The target was a YqcC family protein from Succinimonas.

Target sequence: MSSFKELETILSEMENELKNLGLWDVPEPATEAFKSESPFYLDTMSFNEWLHYVLIRRLRDVIAASGKLPGKVRIFPYAYEYYNEDRSRYMGLLRSIHRLDSFFERTAAAS

Starting minibinder sequence: MMSKEEKREKFVKELVEFLADILYEDGVLLIKEDGFSLEQVKEYIENYVSKFIAEMSDPEEAEMLKENMKEALEEVMRKLKEVAEQ

In silico complex, binder last:
């Protein structure tokens, strides 16, 4: 499986988990929300908005353009803390986020 | 209903099982697709868990995970040895 195919499979899994949680089909944040300088844009959008409209969107744009993937992605520790009050409900999403982190760790080690 | 400590213990138990499952899956791919030796897989898994623990914000959860992952990772490596021998 090519790296782009594997990455798209992981992104689709994340999208499906967000849909199952009712967190995917939400309005896109205002343009100003994307100008945050905070990690994960914490001050301007929720974590599910960041996953959808920042992370997944940008990675899909890279795939579509056959561009250069980012060298480091580490989201799972943050996601683990973000969902600390009901982690059991979010385990499927957390698994998909770990798969993404692992994908980038594996591809960084190989390059 | 559950105390903070009971919630912490429940989460850490679930996290141990969750990490063991997904690190086993990573290990299978590393062996079969990337040609990793068992020693290389063990180093990968241990580094992943160490980095995860270092980034946890709750030090009591971090210590519990550190203590409880040892046995789980031994079992993961036992299973991965069987995979490598196939």
């Amino acid at each position: 499986m090519s790296s782009f195919k594997e990455l798209e499979t992981i992104l689709s899994e994340m999208e499906n988990e967000l849909k199952n949680l009712g967190l995917w089909d939400v309005p896109e944040p205002a343009t100003e929300a994307f100008k945050s300088e905070s990690p994960f844009y914490l001050d301007t959008m929720s974590f599910n908005e960041w996953l959808h409209y920042v992370l997944i969107r940008r990675l899909r744009d890279v795939i579509a353009a056959s561009g250069k993937l980012p060298g480091k992605v580490r989201i799972f520790p943050y996601a683990y803390e973000y969902y600390n009050e009901d982690r059991s409900r979010y385990m499927g999403l957390l698994r998909s986020i770990h798969r993404l982190d692992s994908f980038f760790e594996r591809t960084a080690a190989a390059s | 209903m559950m105390s903070k400590e009971e919630k912490r213990e429940k989460f850490v138990k679930e996290l141990v099982e969750f990490l063991a499952d997904i690190l086993y899956e990573d290990g299978v791919l590393l062996i079969k697709e990337d040609g990793f030796s068992l020693e290389q897989v063990k180093e990968y898994i241990e580094n992943y868990v160490s980095k995860f623990i270092a980034e946890m914000s709750d030090p009591e959860e971090a210590e519990m995970l550190k203590e409880n992952m040892k046995e789980a990772l031994e079992e993961v490596m036992r299973k991965l040895k069987e995979v490598a021998e196939q």

All structures and outcomes described here were computed, and none was tested by experiment.

Round 1 made the edit I22V in the binder's first helix, where Ile22 lay against target Arg95 and His98. Predicted binding was essentially unchanged, and the starting design remained the baseline. Val22 contacted target His98 and Arg99, while binder Tyr44 gained a hydrogen bond to the backbone of target Arg106. The extra carbon of isoleucine apparently contributed little.

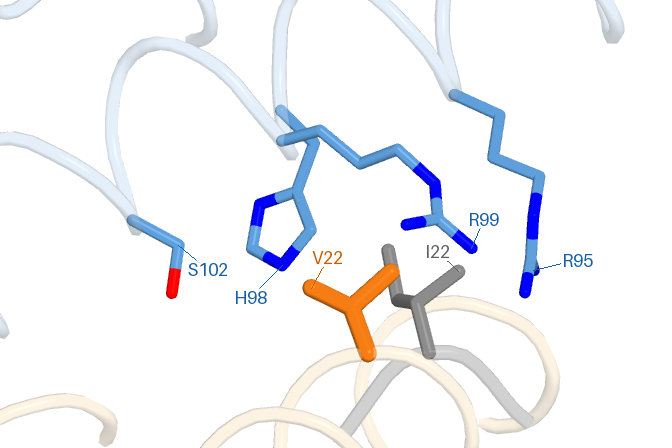
I22V with target Arg95, His98, Arg99 and Ser102, showing the old side chain in gray, the new one in orange and target residues in blue. Here and below, any dashes link polar atoms that lie close in one sampled model; the discussion ignores those that don't recur across predictions.

In round 2, D26E lengthened a first-helix aspartate that hydrogen-bonded to target Ser102. The variant ranked far lower and was dropped. Its position on the target could not be modelled reliably. Since the charge was preserved, the likely problem was reach, with the longer side chain fitting poorly beside the serine.

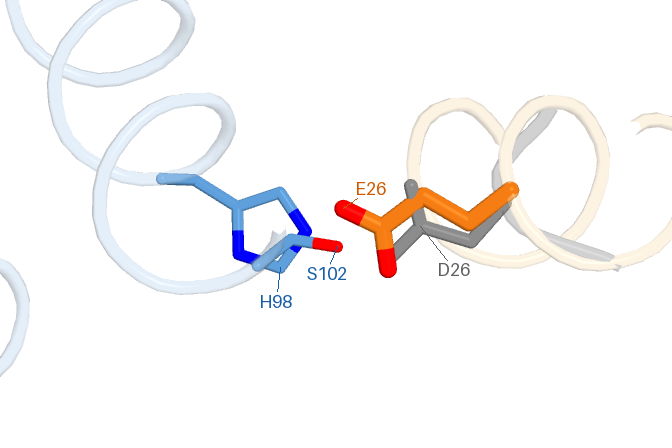
D26E with target His98 and Ser102, the variant laid onto the earlier design's pose.

Round 3 introduced E55R in the binder's second helix. Glu55 formed a salt bridge with target Arg74 and rested against target Pro77. The edit was computed to be unfavorable and was not kept. No dependable binding arrangement emerged, plausibly because arginine could not replace an acid as the partner of Arg74.

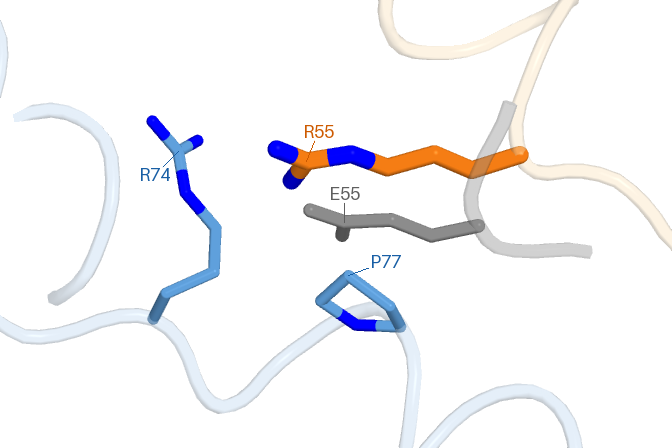
E55R with target Arg74 and Pro77.

Round 4 tested L19I at a first-helix position that had no consistent contact with the target. This design ranked higher and became the baseline. Ile19 only grazed target His98, but binder Glu25 gained a salt bridge with target Arg99. The differently branched side chain may have adjusted how the helix sat, since its own contact seemed too marginal to explain the gain.

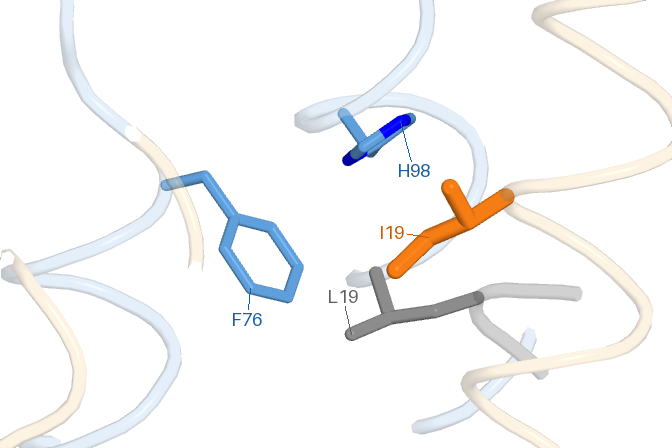
L19I with target Phe76 and His98.

In round 5, E55Q replaced the binder glutamate next to target Arg74 and Pro77 with its neutral amide. Predicted binding was greatly reduced, so the baseline stood. The model could not place the variant with confidence. Glutamine is nearly the same size as glutamate, which pointed to the negative charge as the feature that mattered.

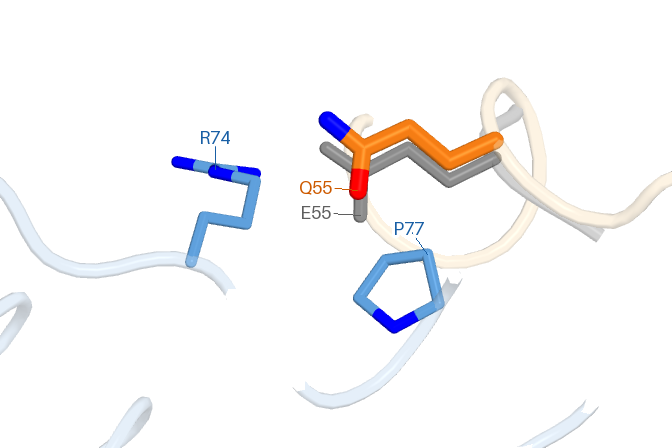
E55Q with target Arg74 and Pro77.

The edit in round 6, E25D, shortened the first-helix acid that paired with target Arg99. The variant was inferior by the score and was set aside. Asp25 still formed the salt bridge, so the contacts did not explain the decline. Aspartate's shorter reach or its weaker tendency to form helices may have contributed.

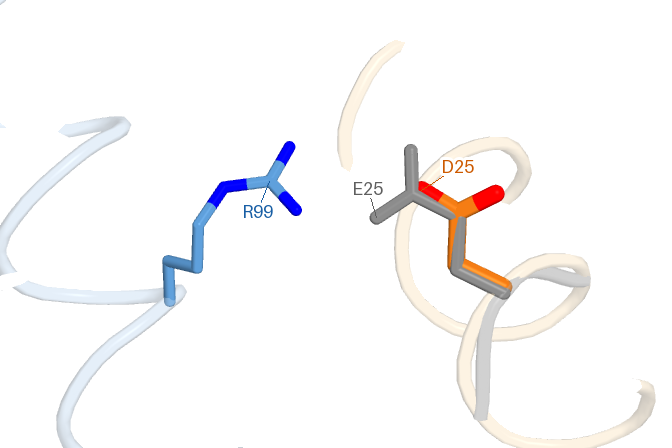
E25D with target Arg99.

Round 7 applied E61A to the binder's third helix, where Glu61 made a hydrogen bond to target Tyr80 and a salt bridge with target Arg87. The design ranked much worse and was discarded. Ala61 had no persistent target contact, although binder Leu15 now touched target Phe76. That nonpolar contact apparently could not make up for the polar interactions lost with the carboxylate.

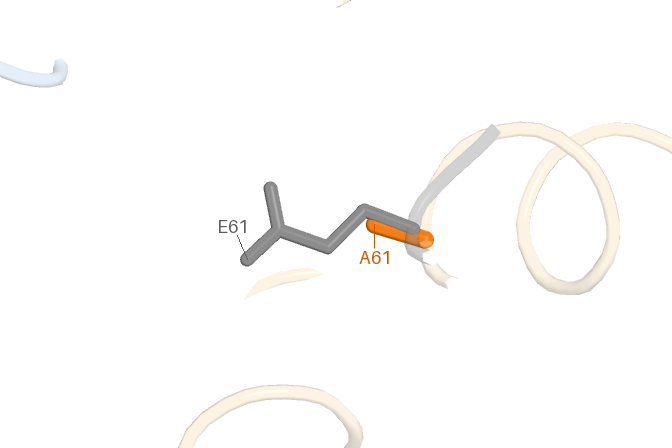
E61A with the old binder laid onto the new pose and no target residue near enough to be drawn.

In round 8, K51D reversed the charge of a second-helix lysine that formed a salt bridge with target Glu105. The change was computed to be strongly unfavorable, leaving the baseline in place. Asp51 lay close to the same glutamate, so an attraction had probably been turned into a repulsion.

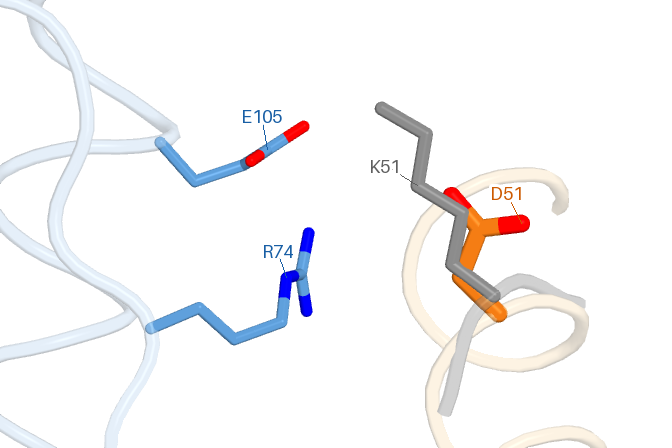
K51D with target Arg74 and Glu105.

Round 9 examined E14W in the first helix, where binder Glu14 leaned against target Met91. The variant ranked far below the baseline and was not retained. Trp14 also contacted Met91, but binder Phe18 no longer did. Although tryptophan often pairs well with methionine, here the bulky ring may have displaced a useful neighbor from that surface.

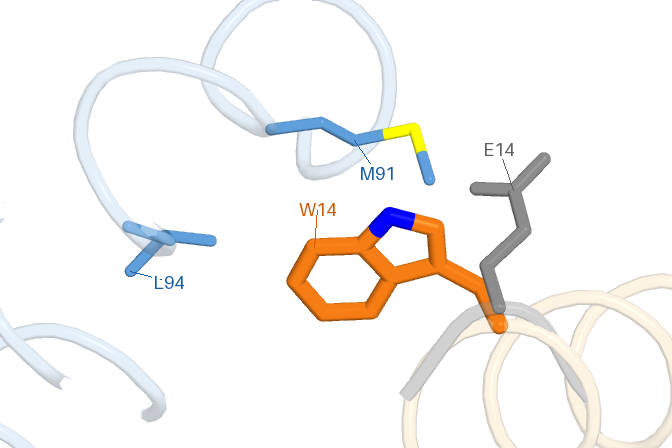
E14W with target Met91 and Leu94.

With E55F, round 10 put an aromatic ring in place of the binder glutamate that contacted target Arg74 and Pro77. The result was markedly inferior by the score, and the edit was dropped. The modelled placement was again uncertain. Phenylalanine can stack against proline or arginine, but any such contact seemed no substitute for the salt bridge.

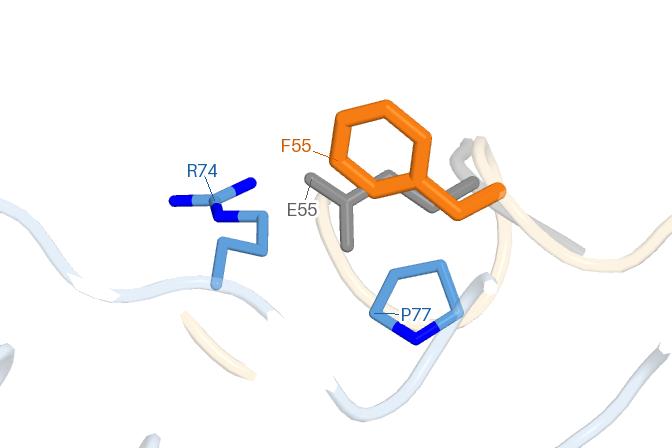
E55F with target Arg74 and Pro77.

Round 11 made the edit I22E. In the baseline, binder Ile22 lay against target His98 and Arg99. Predicted binding was greatly improved, and this design, carrying L19I and I22E, became the baseline. Glu22 kept both contacts and added a salt bridge with Arg99, which binder Glu25 no longer formed. Binder Tyr44 also gained a hydrogen bond to the backbone of target Arg106, but that bond had appeared with Val22 without benefit. The likelier cause was that glutamate could both lie along this basic patch and complement its charge, which neither isoleucine nor valine could do.

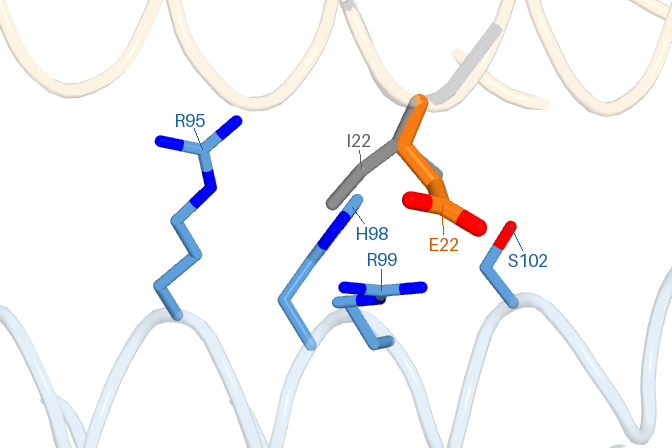
I22E with target Arg95, His98, Arg99 and Ser102.

Round 12 applied E55Q to the new baseline, in which binder Glu55 touched target Arg74 and Pro77 and was salt-bridged to the arginine. The variant ranked much lower and was not carried forward. Gln55 retained only the Pro77 contact. Binder Phe36 reached target Ala109, but binder Glu14 left target Met91, and binder Glu61 came near the like charge of target Glu81. Losing the link to Arg74 probably allowed the wider interface to shift.

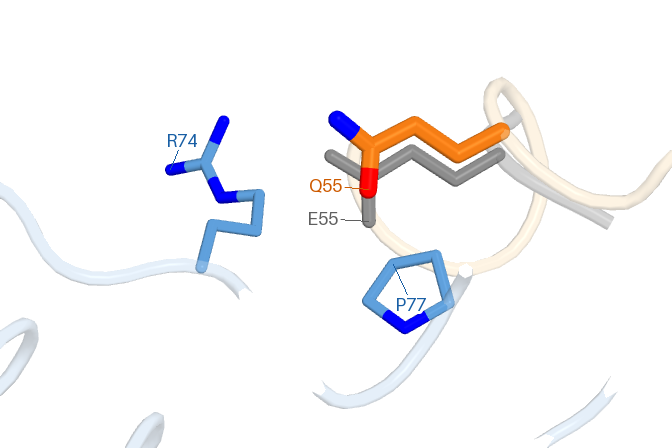
E55Q with target Arg74 and Pro77.

In round 13, E61R placed a positive charge at the third-helix position that bonded to target Tyr80 and Arg87. Predicted binding fell sharply, and the baseline was kept. Arg61 paired with target Glu81 instead, and the first helix changed partners. Binder Phe11 met target Asn84, binder Glu14 paired with target Arg87, and binder Leu15 made a backbone-mediated hydrogen bond with target Tyr80. Meanwhile, binder Phe11 and Glu14 lost target Met91, and binder Ile19 lost target His98. Together with E61A, this suggested that the original glutamate held an arrangement that the new bonds could not match.

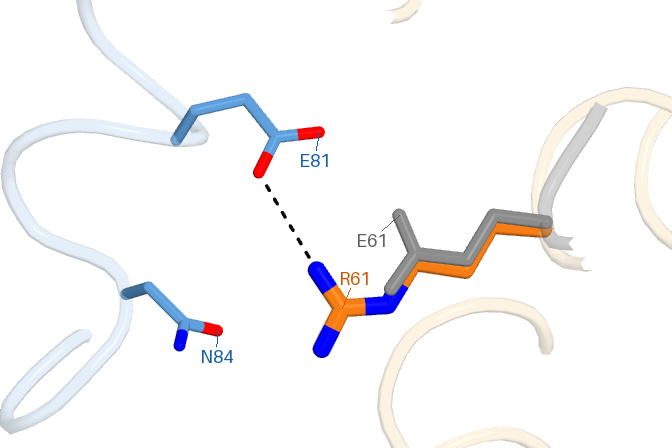
E61R with target Glu81 and Asn84, the old binder laid onto the new pose.

Round 14 tested Y48V in the second helix. Binder Tyr48 hydrogen-bonded to target His98 and lay against both that histidine and target Glu105. The design ranked worse and was set aside. Val48 touched only Glu105, and the hydrogen bond between binder Asp26 and target Ser102 also disappeared. Valine was presumably too short to reach the histidine or support the adjacent polar contact.

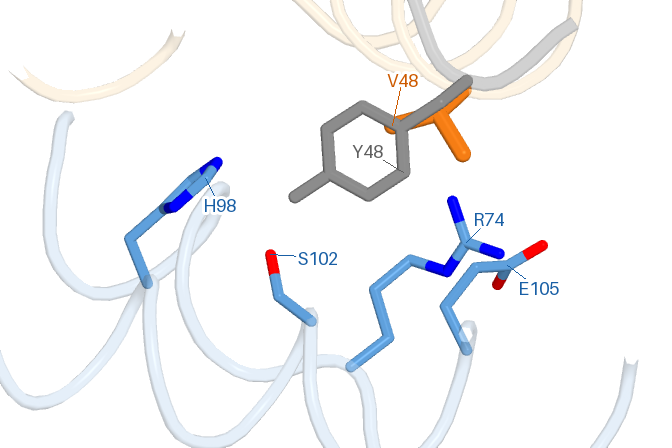
Y48V with target Arg74, His98, Ser102 and Glu105.

The edit in round 15, F11Y, added a hydroxyl to a first-helix ring that contacted target Tyr80, Arg87 and Met91. The variant was superior by the score and became the baseline, with L19I and I22E retained. Of those partners, Tyr11 kept only Arg87, while binder Lys10 gained a hydrogen bond to target Ser88. The more polar ring may have suited a position beside the arginine and let the neighboring lysine engage, though the contacts did not clearly account for the gain.

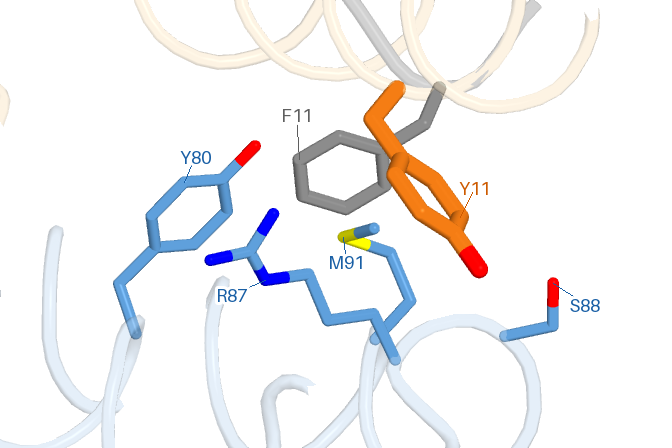
F11Y with target Tyr80, Arg87, Ser88 and Met91.

Round 16 introduced F52N in the second helix, where binder Phe52 sat against target Phe76 and His98. The edit was computed to be highly unfavorable and was dropped. Asn52 lost Phe76 and made only faint contact with target Arg74 and His98. A small polar side chain probably left this aromatic surface poorly covered.

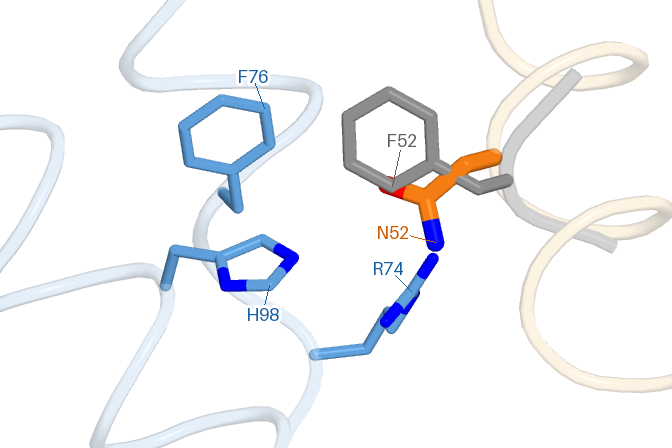
F52N with target Arg74, Phe76 and His98.

In round 17, Y48L replaced the binder tyrosine that hydrogen-bonded to target His98 and contacted target His98, Ser102 and Glu105. This variant ranked far worse, and the baseline did not change. Leu48 reached only Glu105. Binder Phe36 gained target Ala109, but binder Asp26 lost its bond to target Ser102 and binder Phe52 lost target His98. As with valine, an aliphatic side chain seemed unable to supply the ring and hydroxyl that organized this region.

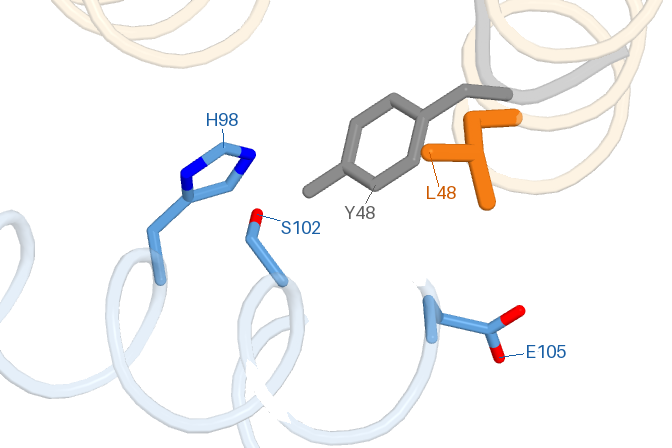
Y48L with target His98, Ser102 and Glu105.

Round 18 made the edit Y44N in the second helix. Binder Tyr44 lay across target Glu105, Arg106 and Ala109 and hydrogen-bonded to the Arg106 backbone. Predicted binding was substantially reduced, and the edit was not kept. No reliable placement was obtained. Asparagine can form hydrogen bonds, but it likely lacked the length and broad surface needed here.

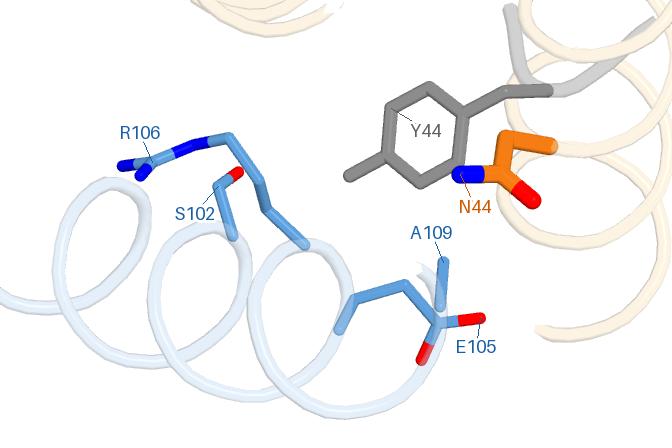
Y44N with target Ser102, Glu105, Arg106 and Ala109.

The best design overall was the round 15 baseline, which combined F11Y, L19I and I22E. It ranked far higher than the starting design, and its interface was predicted with confidence.

Final sequence: MMSKEEKREKYVKELVEFIADELYEDGVLLIKEDGFSLEQVKEYIENYVSKFIAEMSDPEEAEMLKENMKEALEEVMRKLKEVAEQ

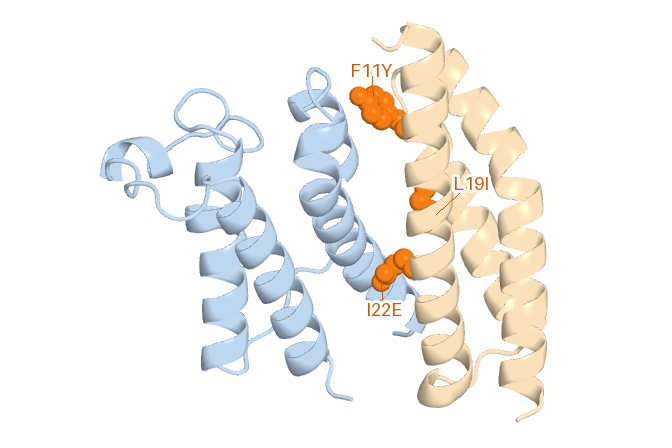
The whole final complex, with the target in pale blue, the binder in pale orange and side chains that differ from the start as orange spheres.

Against this target, the predictions favored a binder that met the exposed arginines with well-placed acids. Binder Glu22 paired with target Arg99, binder Glu55 with target Arg74, and binder Glu61 with target Arg87 and Tyr80. The acidic target Glu105 was instead matched by binder Lys51. Length appeared to matter alongside charge: glutamate was preferred at binder position 25, and aspartate at position 26, which bonded to target Ser102 and, in the final model, Arg106.

The predictions also favored aromatic side chains in the binder's second helix: Phe52 against target Phe76 and His98, Tyr48 bonded to target His98, and Tyr44 along target Glu105, Arg106 and Ala109. In the first helix, tyrosine was preferred to phenylalanine at position 11 and isoleucine to leucine at position 19. Binder Leu15 and Phe18 together covered target Phe76, Tyr80 and Met91, and binder Asp21 paired with target Arg95, although none of these binder positions was varied. The changes to avoid, by these predictions, were removing the acid at binder position 55 or 61, reversing the charge at 51, replacing the rings at 44, 48 or 52 with smaller side chains, and adding a bulky tryptophan at 14.